Engineer: A glutamate stands out in the target's last helix, a charge directly after a run of leucines and alanines. The target is effector-associated constant component EACC1, from Actinomycetes.

Target sequence: MDDDGAIEVRVEPASSVYDPNDAGWRKQAGGLSTSLAAANIGPVTKAGTAAEGSKGTLDTLIIALGSSGAITAAVEIFRSWLGRDRSRRLTLTIEAGDGEPTRISLDGTSTSDKAMETVLLAALEQTRGNG

Starting minibinder: DNSKEITSKQLEKVAKMFNEFMPKHKHTFKKFLKELKKKYGISDKEVKRLTREFYRTMFRLMVKYVLNQ

Co-folded model of the target and the binder:
Amino acid sequence: MDDDGAIEVRVEPASSVYDPNDAGWRKQAGGLSTSLAAANIGPVTKAGTAAEGSKGTLDTLIIALGSSGAITAAVEIFRSWLGRDRSRRLTLTIEAGDGEPTRISLDGTSTSDKAMETVLLAALEQTRGNG
Amino acid sequence: DNSKEITSKQLEKVAKMFNEFMPKHKHTFKKFLKELKKKYGISDKEVKRLTREFYRTMFRLMVKYVLNQ
Repeated sequence: MDDDGAIEVRVEPASSVYDPNDAGWRKQAGGLSTSLAAANIGPVTKAGTAAEGSKGTLDTLIIALGSSGAITAAVEIFRSWLGRDRSRRLTLTIEAGDGEPTRISLDGTSTSDKAMETVLLAALEQTRGNG
Repeated sequence: DNSKEITSKQLEKVAKMFNEFMPKHKHTFKKFLKELKKKYGISDKEVKRLTREFYRTMFRLMVKYVLNQ
């Protein structure tokens, strides 16, 4: 498994209604991490501690996506998680090669799987350079 | 501004633009690279690097356009 043709996506779950320290919220945010890990789509790591200094959320994740299949699976997980509660939000930061990161803000209202897949696939192509 | 982020609605627009325009321009760019390879002998490594630069530039322009609307 090479890092050629993989993108890193920073995933920051947030709530518009719950305190970041709320136990129920922590369980909800942890469910996203569990779903991504269970999907076996690529490396999933925590970006840092849940303590102070975390960007906006306590459970920021970094995932690496190296195939269209992994992207499709990740998108399904993001949409499923967002769809379970309208107060849920995700901020995605997409790092593809040496370009500037792209930040995307998603909420519990609908965002099409196709749009998310298109952008993530475009980011992967920036890394790969294949036609 | 470096802190700007695209929203769900802006994401939909970027995806629509990308799907509409990239297949045609990708084809044209591949032809251009074949000509460069034939005339100037650029390496396969450079073809790959230029392809990455093309995709990055096109994507960034679409994102910038959407952010400025």

Analyst: Every structure and binding effect here is computed rather than measured.

Engineer: The first step changes the binder's leucine 11 to tyrosine, in helix 1.

Analyst: The start has no reliable pose, so its contacts are unknown. The variant ranks worse and also lacks one, leaving the loss unexplained.

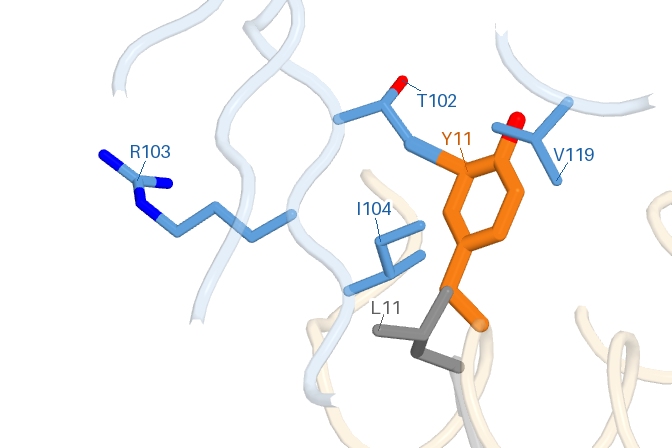
Leucine 11 (gray, overlaid on the new pose) to tyrosine (orange), with target Ile104 and Val119 (blue). The close-ups each come from a single predicted structure, whose polar contacts are dashed; a bond that most other predictions lack is treated as absent in the text.

Engineer: What about valine 14 to isoleucine and lysine 30 to arginine in helix 1, with arginine 52 to aspartate in helix 2?

Analyst: That scores below the start. Position 52 reverses charge, but nothing singles it out as the cause.

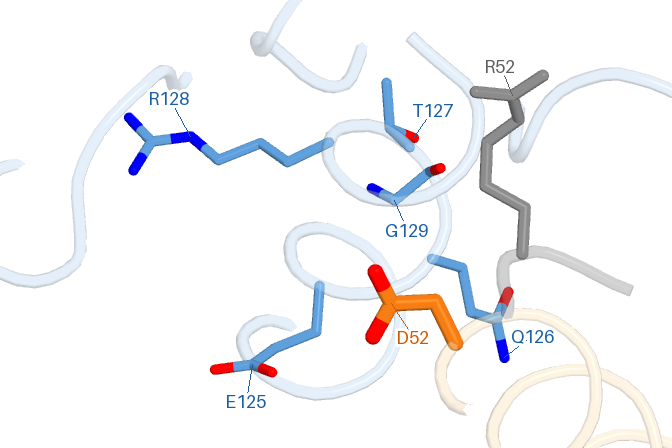
Arginine 52 to aspartate, with target Glu125 and Arg128.

Engineer: Arginine 52 to leucine and arginine 56 to serine, both in helix 2?

Analyst: Predicted binding is weaker. Two positive charges go, but the placement is too uncertain to say whether that matters.

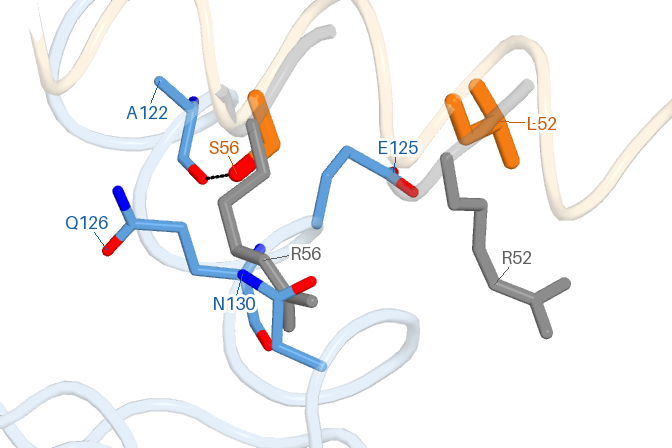
Arginine 52 to leucine and arginine 56 to serine, overlaid, with target Glu125 and Gln126.

Engineer: Leucine 11 to arginine, with lysine 48 to isoleucine and phenylalanine 59 to arginine in helix 2?

Analyst: It ranks worse. Putting charges in place of two hydrophobic side chains may be costly, though no dependable contacts confirm it.

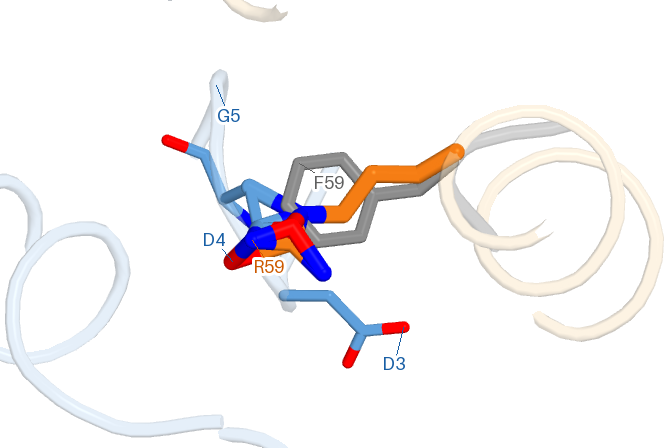
Phenylalanine 59 to arginine, overlaid, with target Asp3 and Asp4.

Engineer: Glutamate 12 to serine and tyrosine 55 to glutamine, one in each helix?

Analyst: The pair scores below the start, with no settled pose to explain why.

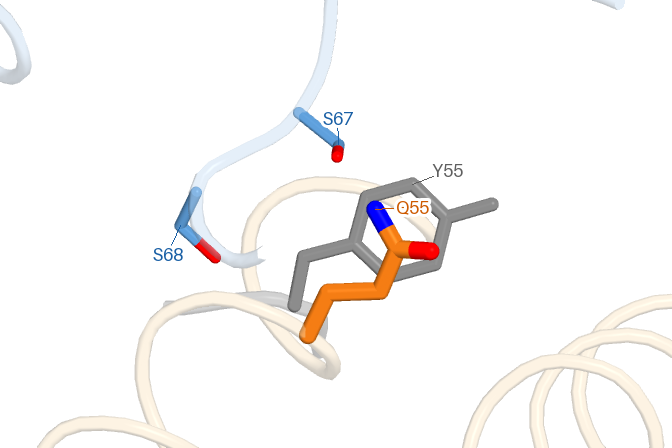
Tyrosine 55 to glutamine, overlaid, with target Ser67 and Ser68.

Engineer: Leucine 11 to methionine, plus threonine 51 to leucine and arginine 52 to leucine in helix 2?

Analyst: Modelled binding is weaker. The added hydrophobic surface brings no clear docking.

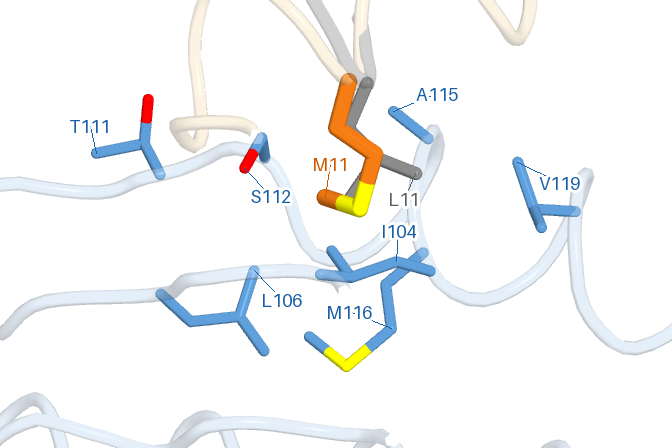
Leucine 11 to methionine, with target Ile104, Met116 and Val119.

Engineer: Isoleucine 6 to valine and serine 8 to glutamate in the opening loop, with lysine 48 to tyrosine?

Analyst: This ranks worse, for reasons the uncertain structure cannot show.

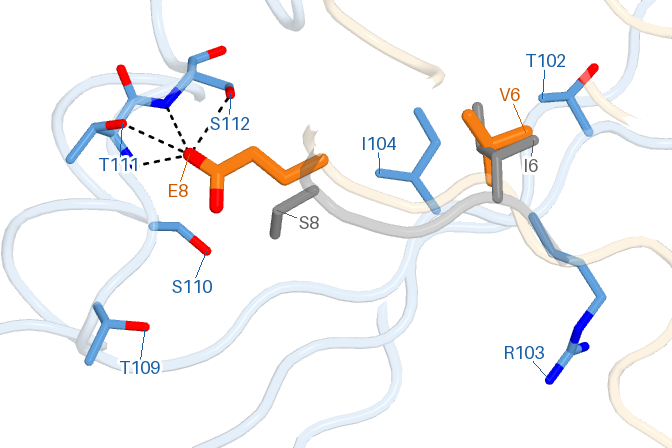
Serine 8 to glutamate and isoleucine 6 to valine, with target Ile104 and Thr111.

Engineer: Serine 8 to leucine, with alanine 15 to tryptophan and asparagine 19 to aspartate in helix 1?

Analyst: It scores below the start, which remains the best design so far. Without a trustworthy pose, the cause stays open.

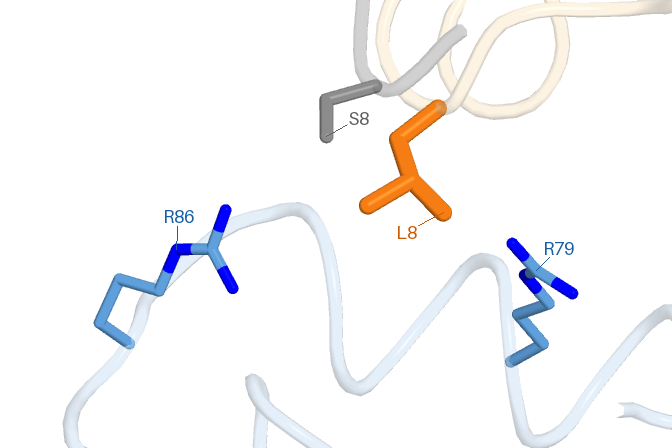
Serine 8 to leucine, overlaid, with target Arg79 and Arg86.

Engineer: Asparagine 19 to glutamate and arginine 52 to lysine?

Analyst: This ranks better, and both substitutions carry forward. The binder now takes a defined position: its Glu19 hydrogen-bonds to and rests against target Thr118, while its Lys52 lies against target Arg128 and Gly129. Glutamate's longer reach may suit the threonine hydroxyl, but either change could be responsible.

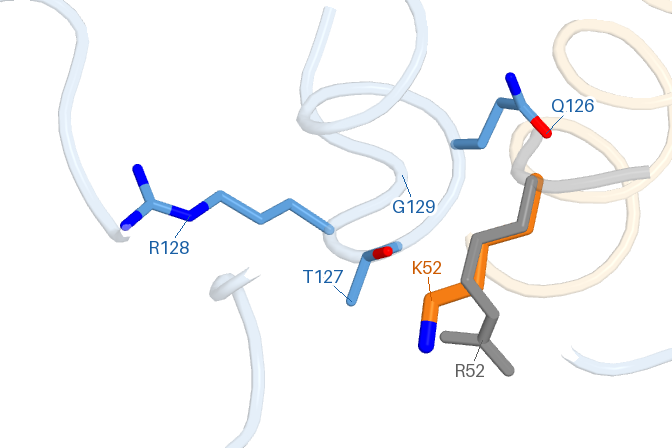
Arginine 52 to lysine, with target Arg128 and Gly129.

Engineer: From there, lysine 26 to glutamine, in helix 1?

Analyst: Lys26 forms a salt bridge with target Glu125. With glutamine, predicted binding is weaker and the pose becomes uncertain. A neutral amide cannot pair charges with that glutamate, so the bridge probably helps anchor the binder.

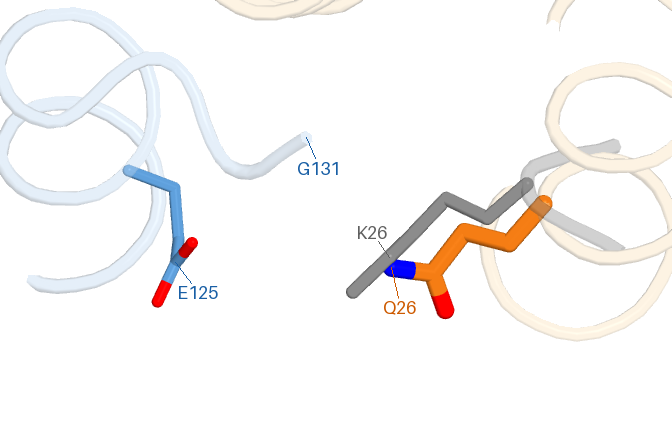
Lysine 26 to glutamine, with target Glu125 and Gly131.

Engineer: Glutamate 19 to tryptophan and lysine 30 to leucine?

Analyst: Glu19 has its hydrogen bond to target Thr118, and Lys30 touches target Gly131. The variant ranks far worse and has no reliable placement. A bulky ring may fit poorly beside the threonine, though its effect cannot be separated from the leucine's.

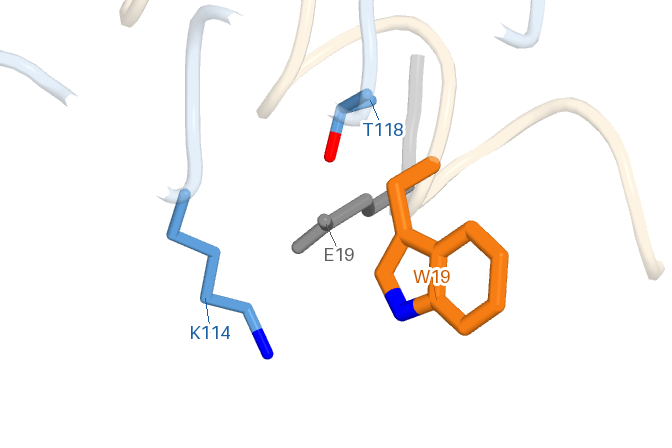
Glutamate 19 to tryptophan, overlaid on the earlier pose, with target Lys114 and Thr118.

Engineer: Asparagine 2 to lysine in the loop, and arginine 60 to proline in helix 2?

Analyst: Asn2 has no lasting contact, and Arg60 only grazes target Asp98. Predicted binding is far weaker, and the docking turns doubtful. Lost contacts hardly explain that; proline, lacking a backbone hydrogen-bond donor, may disrupt the helix.

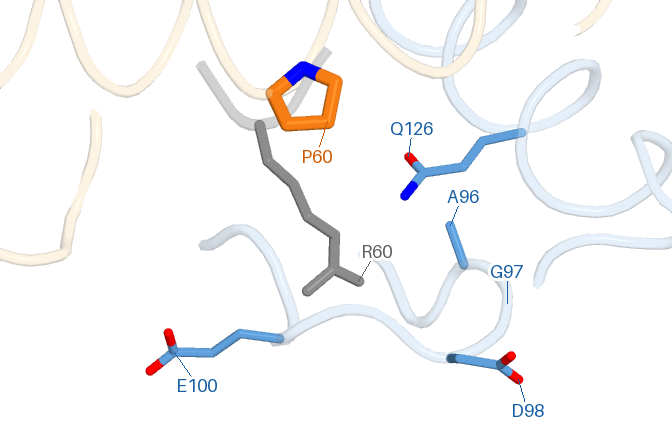
Arginine 60 to proline, with target Asp98 and Glu100.

Engineer: Isoleucine 6 to valine, lysine 30 to leucine and phenylalanine 59 to methionine?

Analyst: Ile6 pairs its backbone with target Arg103 and Ser105 and leans on target Ile104. Lys30 meets target Gly131, and Phe59 covers target Val119, Ala122 and Gln126. The result scores below the best design so far, with no firm pose. Valine and methionine may fill those surfaces less well, but the causes are entangled.

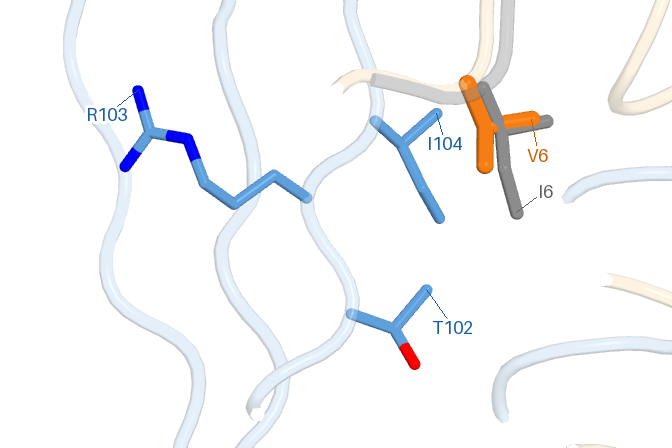
Isoleucine 6 to valine, with target Arg103 and Ile104.

Engineer: Phenylalanine 18 to tyrosine, in helix 1?

Analyst: Phe18 sits against target Thr118 and Ala122. Tyrosine ranks far better and is kept. Its ring preserves that packing while its hydroxyl hydrogen-bonds to target Glu125. Since the hydroxyl is the only difference, that bond is the likely reason.

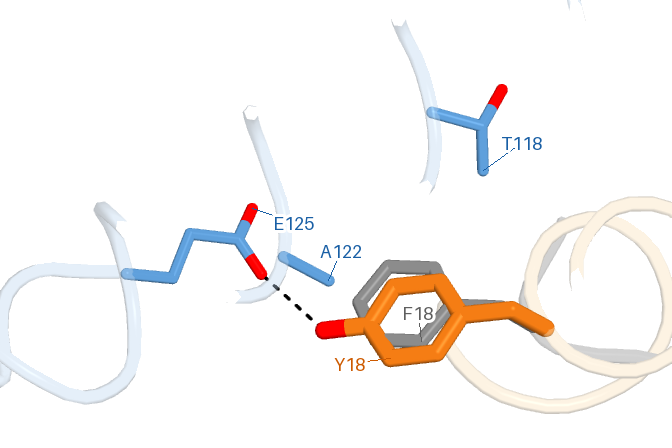
Phenylalanine 18 to tyrosine, with target Thr118, Ala122 and Glu125.

Engineer: Arginine 56 to glutamine and phenylalanine 59 to arginine?

Analyst: Arg56 touches target Gly99 and Gln126, and Phe59 still covers target Val119, Ala122 and Gln126. This step scores far below the best design so far and loses the defined pose. Burying a charge against valine and alanine is probably unfavorable, though losing Arg56 may contribute.

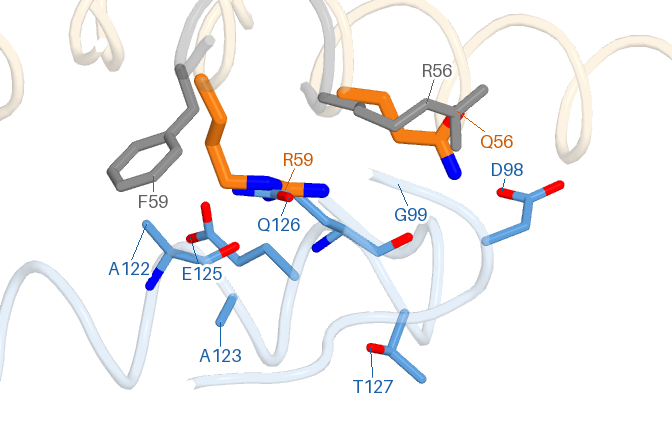
Phenylalanine 59 to arginine and arginine 56 to glutamine, overlaid on the earlier pose, with target Gly99, Ala122 and Gln126.

Engineer: Serine 8 to alanine, glutamate 12 to proline and lysine 30 to phenylalanine?

Analyst: Ser8 shares a backbone hydrogen bond with target Ser105, Glu12 hydrogen-bonds to target Ser112, and Lys30 now both touches target Gly131 and bonds to its backbone. Predicted binding is stronger, and all three carry forward.

Ala8 keeps the backbone bond, Pro12 rests on target Thr111, and Phe30 on target Gly131. Binder Lys48 gains contact with target Gly129, while binder Tyr55 stops packing against target Asn130. The new packing may outweigh the lost hydrogen bonds, and proline is generally better tolerated near a helix's start, as here. No single substitution can take the credit.

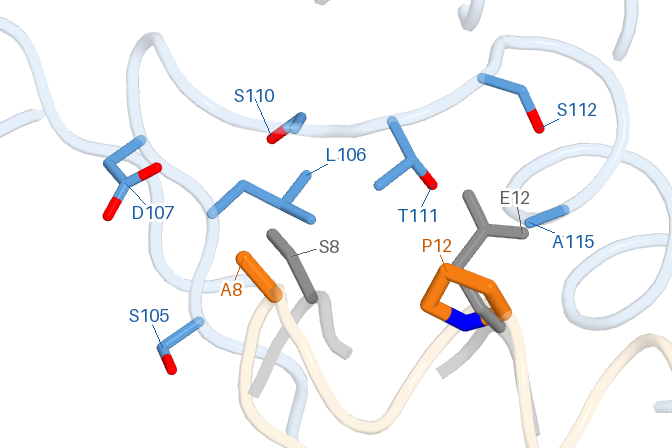
Serine 8 to alanine and glutamate 12 to proline, with target Ser105, Thr111 and Ser112.

Engineer: Lysine 48 to arginine and arginine 60 to asparagine?

Analyst: Lys48 touches target Gly129, and Arg60 brushes target Gly99 and Glu100. The ranking is about the same, so neither is kept. Arg48 retains the contact and hydrogen-bonds to target Arg128's backbone, while Asn60 finds no steady partner. Binder Lys4 gains a backbone bond with target Arg103, but binder Lys52 loses its bond to target Thr127's backbone. Gains and losses may cancel.

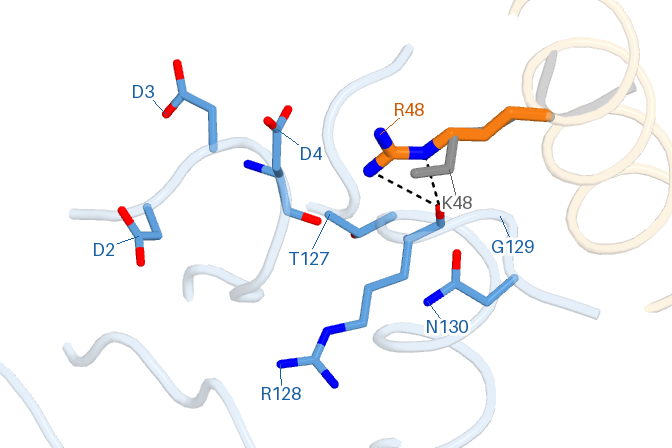
Lysine 48 to arginine, with target Arg128 and Gly129.

Engineer: Threonine 28 to alanine, phenylalanine 32 to tyrosine and leucine 33 to valine, in helix 1?

Analyst: None of the originals consistently touches the target. The variant scores about level with the best design so far and is not kept. The replacements also make no lasting contact, which probably explains it.

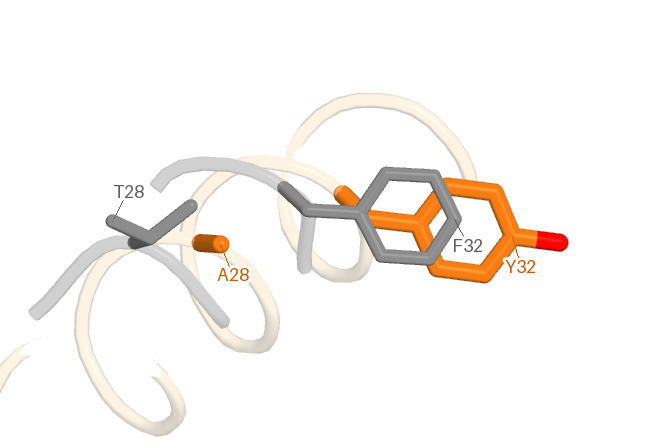
Threonine 28 to alanine and phenylalanine 32 to tyrosine, with no target residue near enough to draw.

Engineer: Which design is best overall?

Analyst: The one with Ala8, Pro12, Tyr18, Glu19, Phe30 and Lys52. It ranks far better than the start, and its interface is confidently predicted.

Final sequence: DNSKEITAKQLPKVAKMYEEFMPKHKHTFFKFLKELKKKYGISDKEVKRLTKEFYRTMFRLMVKYVLNQ

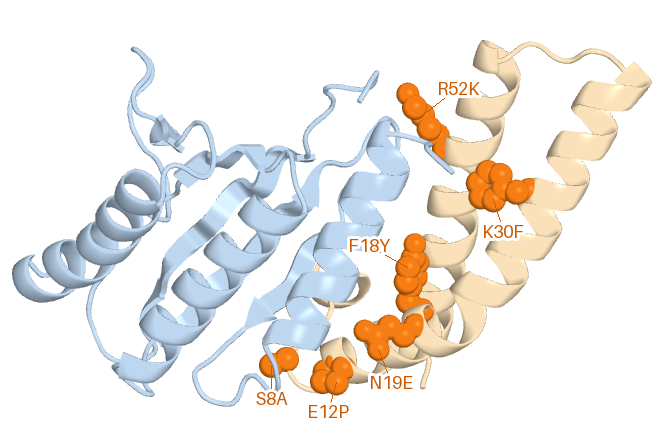
The final complex, with the target pale blue, the binder pale orange and side chains that differ from the start as orange spheres.

Engineer: So what does this target want from a binder?

Analyst: The predictions favor two partners for target Glu125: a tyrosine hydroxyl at binder position 18 and a positive charge at 26. Single substitutions support both.

The rest is inferred from contacts and combined changes. The binder's backbone at 6 and 8 pairs with the target strand, while its acidic Glu5 forms a salt bridge with target Arg103. Its hydrophobic Ile6, Leu11, Ala15 and Phe59 cover the surface around target Ile104, Ala115, Val119 and Ala122. Binder Pro12 meets target Thr111, and binder Glu19 offers target Thr118 a hydrogen-bond acceptor. The binder's aromatic Phe30 and Tyr55 and long Lys48 and Lys52 hold the target's tail.

The predictions argue against neutralizing binder position 26 and, less certainly, against charge at 11 or 59, bulky rings at 11, 15 or 19, and proline well inside helix 2.